# Substitutions in a minibinder against a bacterial peptidase A2 domain-containing protein

The target is a bacterial peptidase A2 domain-containing protein.

Target sequence: MGHIMSNIAIKGEKGEQTLTEILVDTGATYTVLSPEVVKEVGAMKASFTTDVELGDGRKVKAAVYLASASIDGREGPVIILSFEGAKEVIGVQTLESLGLKLDPTTGKLKATRPKGVAYFYNMSCSISKKL

Starting binder sequence: DKEFIKKLTKYIKAVSEFPNLSEEEKKKREKKLKKLKDEVYKAFKKFLKKIKGKKDERKKMIKFVKFILKLNPEQLGRFIKRLIKLLQ

Predicted starting complex, target first:
């Protein structure tokens, strides 16, 4: 059984970057990306950090960022943990956000919900103009 | 601001249940959730007027609230549970 890889677009305030062949790690709750990526796209930095235990037992303090992520035309919010030297992975929170899951029979991502159907009128433009 | 936090908390609680509902129950709650979202929006506008002189705090809050309010209930319900767990 080989590793499962995916392309993912990350969008923040400064722009969008598409990352290629990023490991999908269902053992990781949150997506992990390098400081360079979160800086380049301008992801929204949270006011808190969190501790992350690496696979080798080391503990590091990770910065927390919020952004939009997109895989295969599916878009949703992503929580990103970031620290120097991070091995980049796509975590379960991102898959849940996008309505995707790992299909154990094929080893590929499959849909759990329809693509990007909005339940509400898009208020972001209205709020931006009024605020 | 007590009004804004109260409305936001009520909306977040209501959307946190949304992903686990049947499609029939989701349809029944759409109108209520839209009303709660509108109440958050109105309370937020009032709150922003109170902090008009705090430029950096105001800017950060607008970005966060805009990020939250553009999400549909399915997205927000799943997202907010994961964000809250990270804070704990």
């Amino acid at each position: 059984m080989g590793h499962i890889m995916s392309n993912i677009a990350i969008k923040g305030e400064k722009g969008e970057q598409t990352l290629t062949e990023i490991l999908v790690d269902t053992g990781a709750t949150y997506t992990v990306l390098s400081p360079e990526v979160v800086k380049e796209v301008g992801a929204m930095k949270a006011s808190f950090t969190t501790d992350v235990e690496l696979g080798d037992g080391r503990k590091v303090k990770a910065a927390v960022y919020l952004a939009s992520a997109s895989i295969d035309g599916r878009e949703g919010p992503v929580i990103i943990l970031s620290f120097e030297g991070a091995k980049e992975v796509i975590g379960v929170q991102t898959l849940e956000s996008l309505g995707l899951k790992l299909d154990p029979t094929t080893g590929k991502l499959k849909a759990t919900r329809p693509k990007g159907v909005a339940y509400f009128y898009n208020m972001s433009c209205s709020i931006s103009k009024k605020l | 601001d007590k009004e804004f936090i109260k409305k936001l908390t009520k909306y977040i609680k209501a959307v946190s249940e949304f992903p686990n509902l049947s499609e029939e129950e989701k349809k029944k709650r759409e109108k209520k959730l839209k009303k709660l979202k509108d109440e958050v929006y109105k309370a937020f506008k009032k709150f922003l007027k109170k902090i008009k002189g705090k430029k950096d705090e105001r800017k950060k809050m607008i970005k966060f609230v805009k990020f939250i309010l553009k999400l549909n209930p399915e997205q927000l319900g799943r997202f907010i549970k994961r964000l809250i767990k990270l804070l704990q």

Every structure here, and every gain, loss or unchanged outcome, was computed rather than measured.

## Y11L/E30I/Y41S

In the starting binder, which served as the template, Y11 had no steady target contact, E30 grazed target Y119, and Y41 packed against target I127. Substituting all three gave a large predicted loss, with no reliable binding pose. Removing the Y41 ring may have cost useful packing, but the substitutions could not be judged separately.

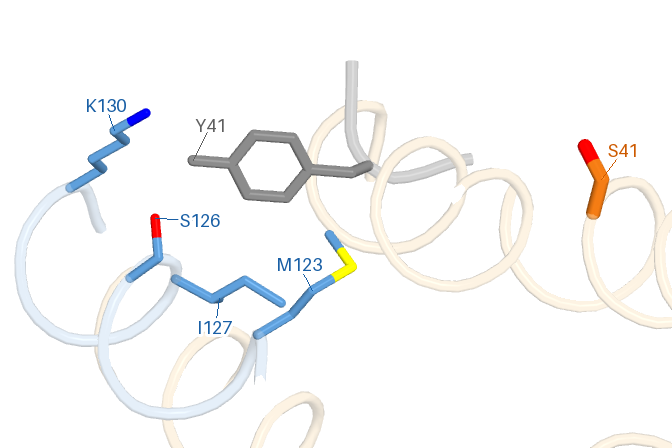
Y41S overlaid on the template's pose near target M123, S126, I127 and K130, with the old side chain gray, the new one orange and target residues blue. These views use one predicted model apiece and draw its polar contacts as dashes; some don't hold up in repeat predictions, and the text doesn't count them.

## F67Q/K70V/L83I

Binder F67 lay against target M44, L66, A67 and P77, while K70 brushed target S124 and L83 packed on target I79. Predicted affinity fell steeply, and the binder could not be placed with confidence. A polar glutamine would suit that nonpolar patch poorly, although the other substitutions may also have contributed.

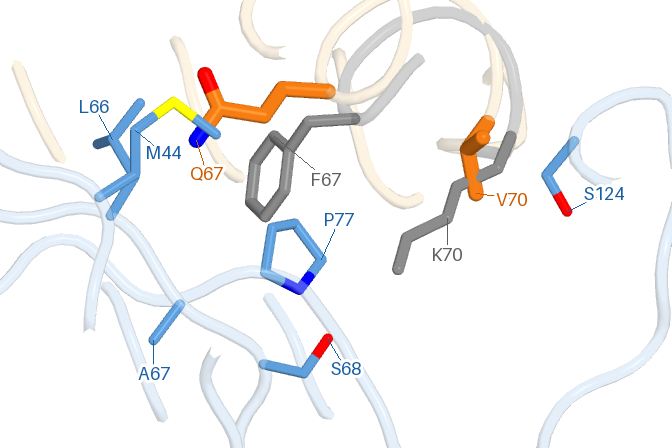
F67Q and K70V overlaid on the template's pose, with target M44, L66, A67, S68, P77 and S124.

## F67L

Here only binder F67, the ring on target M44, L66, A67 and P77, was replaced. The design was a much poorer predicted binder. The pose shifted, leucine settled against target S68, E75, G76 and P77, and binder K63 lost its salt bridge to target E13. Being hydrophobic was apparently not enough: the patch seemed to need phenylalanine's reach and broad face.

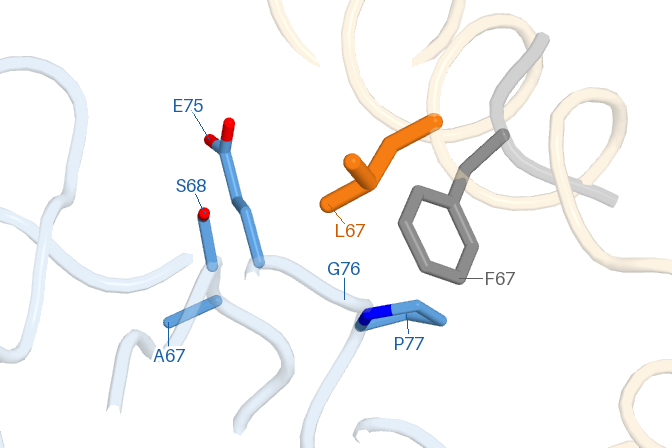
F67L with the old binder overlaid on the new pose, near target A67, S68, E75, G76 and P77.

## Y11L/F44V/L69M

None of binder Y11, F44 and L69 touched the target steadily. Predicted affinity stayed about the same, and the template was kept. In a shifted pose, L11 packed on target F120, M69 grazed it, and V44 made no steady contact. Binder I51 gained hydrogen bonds to target S47 while packing on target I127 and L131 disappeared, so the changes may have offset each other.

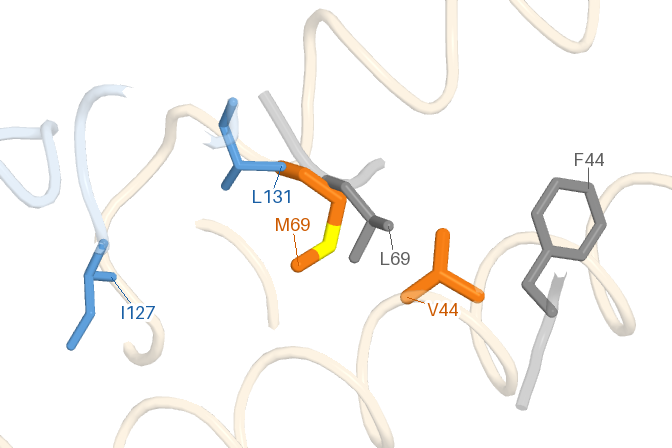
L69M and F44V, shown with target I127 and L131.

## R78Y

Binder R78 packed against target R113, bringing two positive charges close together. Tyrosine was predicted to destabilize the complex. It removed the like-charge pairing and packed on target E96 and R113, but binder L48 and I62 lost contact with target L131. Arginine's charge may have been useful near the acidic E96, so an apparent repulsion was not necessarily a flaw.

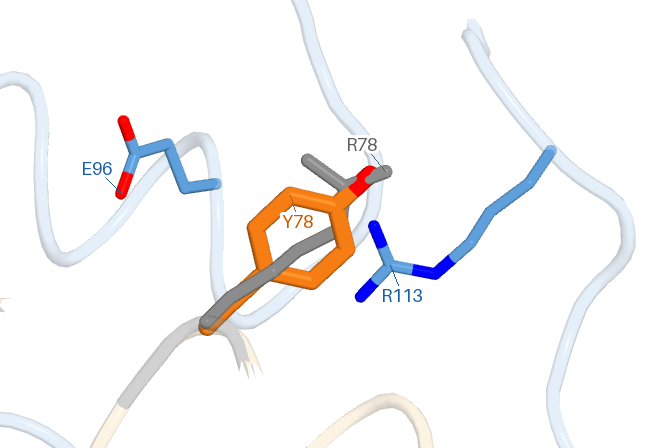
R78Y beside target E96 and R113.

## F18M

F18, in the binder's first helix, packed on target Y119. Methionine brought a large predicted loss. The pose moved, the new side chain only skimmed target Y121, and packing on target L131 was lost. A flexible chain probably made a poor replacement for a rigid ring resting against another aromatic residue.

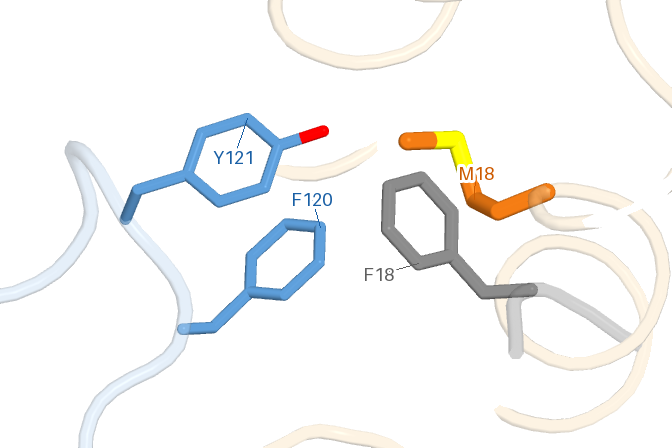
F18M with the old binder overlaid on the new pose, near target F120 and Y121.

## K85Y

K85, in the binder's fourth helix, made only glancing contact with target Y30. With tyrosine there, predicted affinity dropped sharply. The ring touched Y30 just as lightly, and distant contacts with target L131 disappeared. The local contacts did not explain a loss this large.

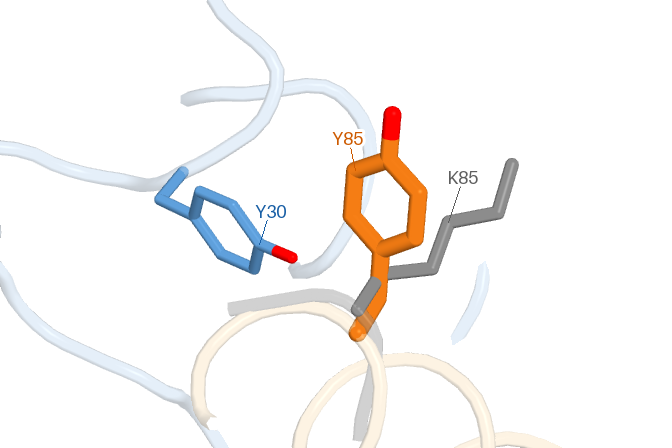
K85Y next to target Y30.

## L33K/F67L/R78Y

Binder L33 had no steady target contact, F67 covered the target patch around L66 and P77, and R78 lay against target R113. The combination was a far poorer predicted binder and had no dependable pose. F67L and R78Y had each been unfavorable alone, so little could be learned about L33K.

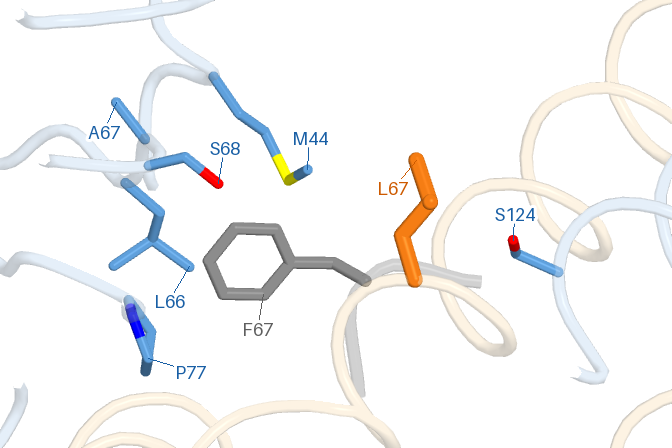
F67L overlaid on the template's pose, with target M44, L66, A67, S68, P77 and S124.

## F18Q/K37D/F64I

Binder F18 packed on target Y119, K37 grazed target Y121 and M123, and F64 rested on target M44 and L66. These substitutions were predicted to destabilize the complex severely, and no convincing pose emerged. Losing both aromatic rings was a plausible cause, though the charge reversal at binder position 37 could also have mattered.

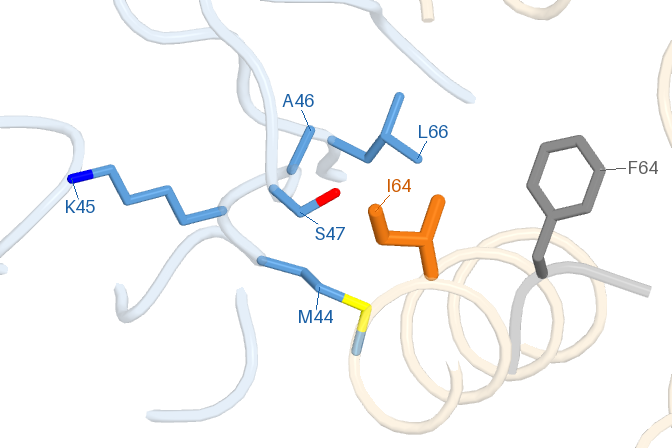
F64I near target M44, K45, A46, S47 and L66.

## E30D/K37F/N72T

Binder E30 lightly touched target Y119, K37 lightly touched target Y121 and M123, and the loop residue N72 packed on Y119. The result was a large predicted loss. Each new residue found a partner: D30 packed on target Y119, F37 on target M123 and T72 on target A118. Packing on target L131 was lost, but the contacts offered no clear explanation.

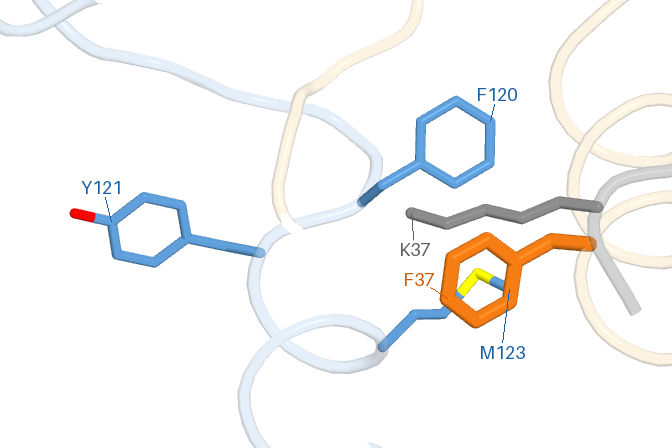
K37F with target F120, Y121 and M123.

## F64V

F64, in the binder's third helix, packed on target M44 and L66. Predicted affinity fell with valine. The shorter side chain only brushed M44 and no longer reached L66, which suggested that it left this hydrophobic surface poorly covered. Valine is also less suited to a helix.

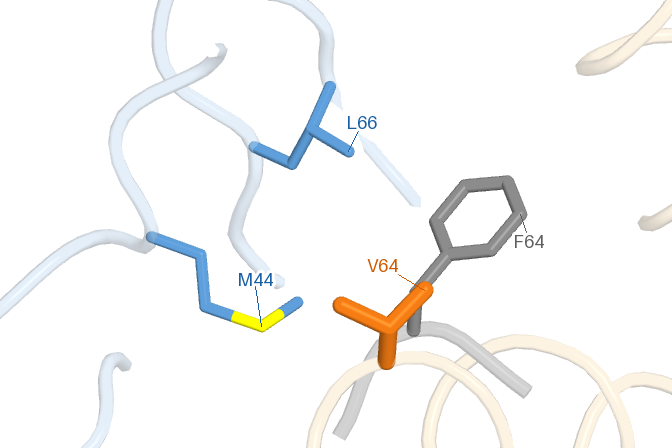
F64V facing target M44 and L66.

## Y41R

Y41, in the binder's second helix, leaned on target I127. The arginine design was a poorer predicted binder. R41 lay against target K130 instead, and binder L48 and I62 came away from target L131. Trading nonpolar packing for a neighbor of like charge was the likely cost.

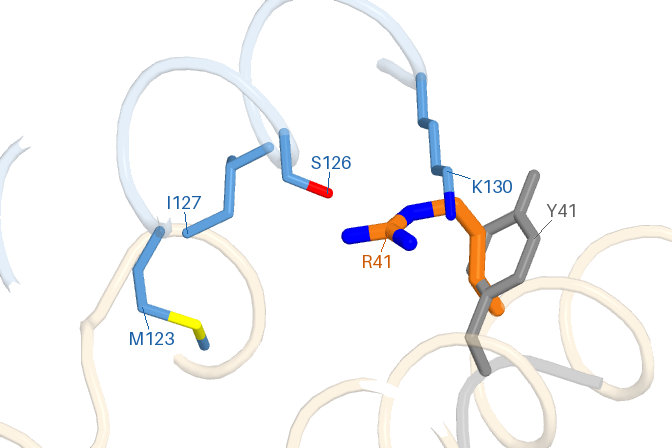
Y41R near target M123, S126, I127 and K130.

## K37R/Q75S/L87M

Binder K37 grazed target Y121 and M123. Binder Q75 hydrogen-bonded to the backbone of target E75 and packed on target P77, while L87 packed on target F48. This design was a better predicted binder and became the template.

R37 packed on target F120, S75 sat against target A118, and M87 stayed on target F48, now joined by binder L83. Arginine's flat guanidinium group and methionine's pliable chain both suit aromatic surfaces, which may have helped, but no substitution could be credited individually. Packing on target L131 vanished here too, so its disappearance probably did not account for the earlier predicted losses by itself.

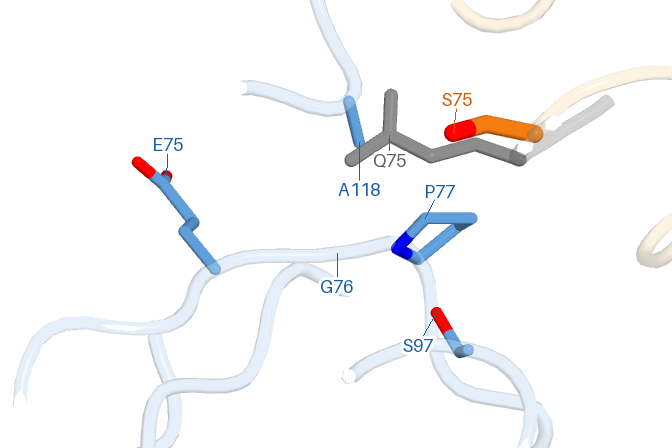
Q75S with target E75, G76, P77, S97 and A118.

## K63R

In the new template, binder K63 packed on target E13 and M44 and formed a salt bridge with E13. Arginine left predicted affinity essentially unchanged and was not carried forward. It kept those contacts and added a hydrogen bond to the backbone of target G42. Either positive side chain seemed adequate, and the extra bond may simply have replaced one to water.

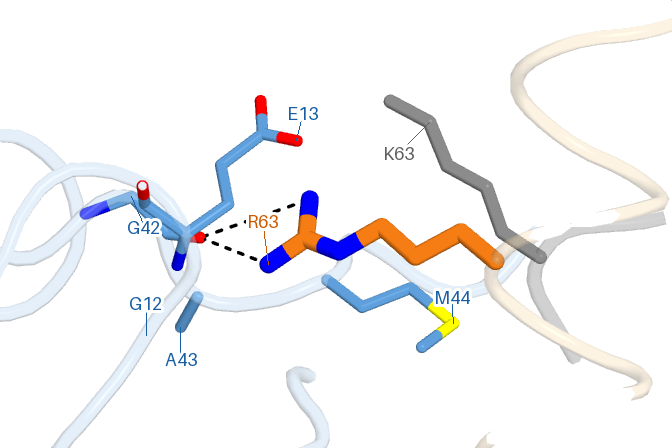
K63R near target G12, E13, G42, A43 and M44.

## L71H

L71, in the loop between the binder's third and fourth helices, packed on target P77 and Y119. Histidine was predicted to stabilize the complex, and this design became the template.

H71 packed on target G76 and P77 and hydrogen-bonded to target S68. The pose shifted: binder R37 reached target Y119, D38 hydrogen-bonded to target Y121, and Y41 packed on Y121, while binder F64 left target L66. Histidine probably suited this spot because its ring could pack while also engaging a serine hydroxyl, though the rearranged contacts may have supplied part of the predicted gain.

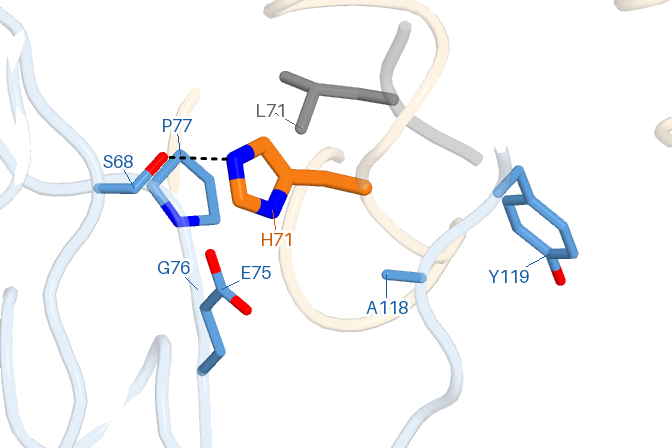
L71H with target S68, E75, G76, P77, A118 and Y119.

## N72D/L76A/R82S

Binder N72 skimmed target G116, V117 and Y119, and L76 skimmed target P77. Binder R82 packed on target T29 and Q93, formed a salt bridge with target E96, and hydrogen-bonded through its backbone to target Y30. The substitutions produced a predicted loss.

In a shifted pose, D72 packed on target Y119, A76 had no steady contact, and S82 kept only the backbone bond. Binder R37 and D38 also lost their hold on target Y121. Removing arginine's reach and charge was a likely contributor, although it was not tested alone.

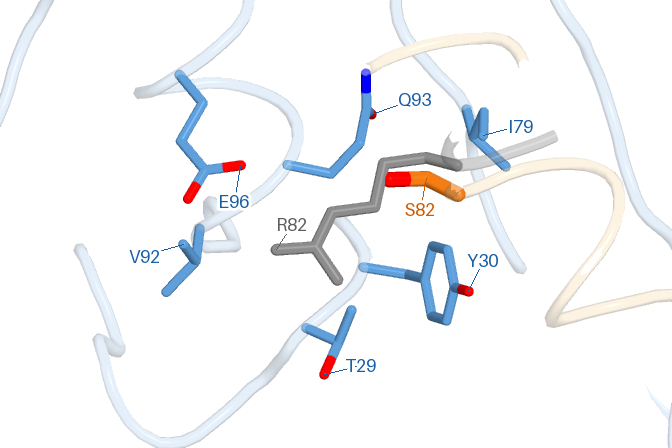
R82S with target T29, Y30, I79, V92, Q93 and E96.

## L69M

In this template, binder L69 packed on target Y121. Predicted affinity fell with methionine. M69 only grazed target S124, and binder Y41 lost its contacts with target Y121 and N122, packing on target I127 instead. L69M had been part of a neutral combination when L69 had no steady partner, so leucine's shape may have become important once it rested on Y121.

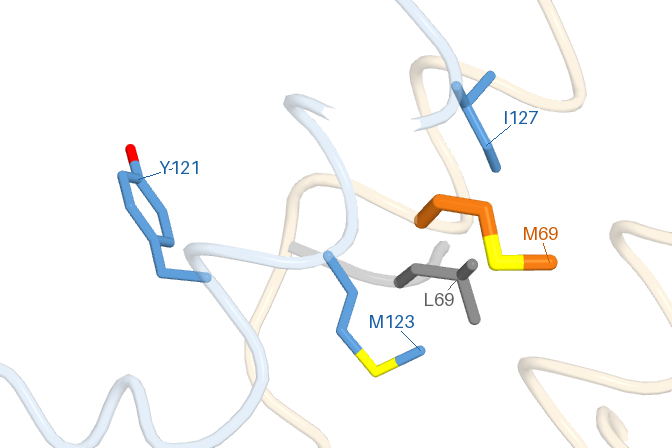
L69M near target Y121, M123 and I127.

## L33V/F44L/F64L

Binder L33 had no steady target contact, F44 packed on target M123, and F64 by now only brushed target M44. The design was a much poorer predicted binder. L64 packed on target M44, but neither V33 nor L44 touched the target steadily. Binder D38 and Y41 lost their hydrogen bonds to target Y121 and N122. The smaller residues may have loosened the binder's second helix and its grip on this loop, though their separate effects were unresolved.

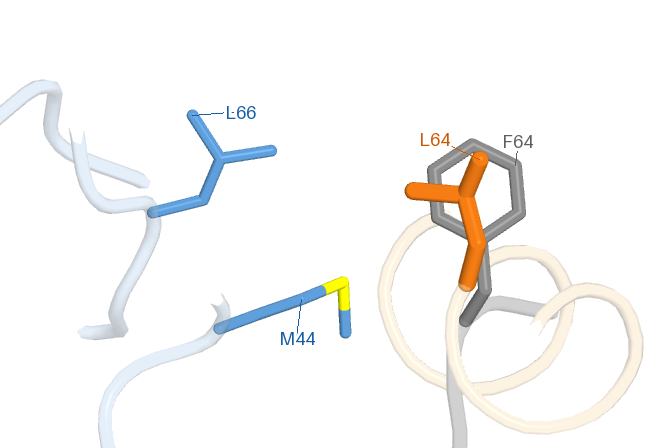
F64L beside target M44 and L66.

## The resulting design and what the target favors

The best design carried K37R/L71H/Q75S/L87M. It was a far better predicted binder than the starting sequence, and its interface was modelled with confidence.

Final binder sequence: DKEFIKKLTKYIKAVSEFPNLSEEEKKKREKKLKKLRDEVYKAFKKFLKKIKGKKDERKKMIKFVKFILKHNPESLGRFIKRLIKLMQ

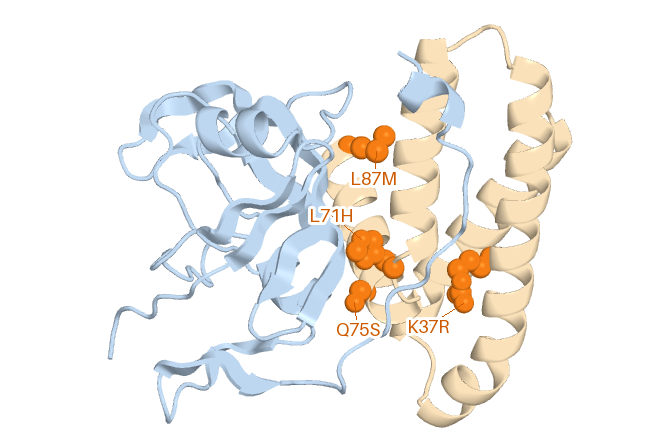
The whole final complex, with the target pale blue, the binder pale orange and side chains that differ from the start as orange spheres.

The predictions favored large hydrophobic side chains on the target's strands. Binder F67 covered target M44, L66, A67 and P77, and even leucine could not replace it. Binder F79 and L83 packed on target I79, while L86 and M87 met target F48, although their individual contributions were not established.

Around this patch, the predictions favored polar groups with specific partners. The clearest case was binder H71, which combined packing with a hydrogen bond to target S68. Either lysine or arginine served at binder position 63, opposite target E13. Binder R82 paired with target E96, K70 paired with target E75, and S75 hydrogen-bonded to target S97 and R113.

The target loop from Y119 to M123 offered another gripping surface. In the best model, binder R37, D38 and Y41 hydrogen-bonded to it, L69 packed on target Y121, and F44 packed on target M123.

The predictions argued against replacing the binder's aromatic rings at positions 18, 41, 64 and 67, against tyrosine at 78 or 85, and against methionine at 69 once that position met the target loop. They favored keeping well-fitted packing and adding polar contacts alongside it, although an extra hydrogen bond did not by itself guarantee a predicted gain.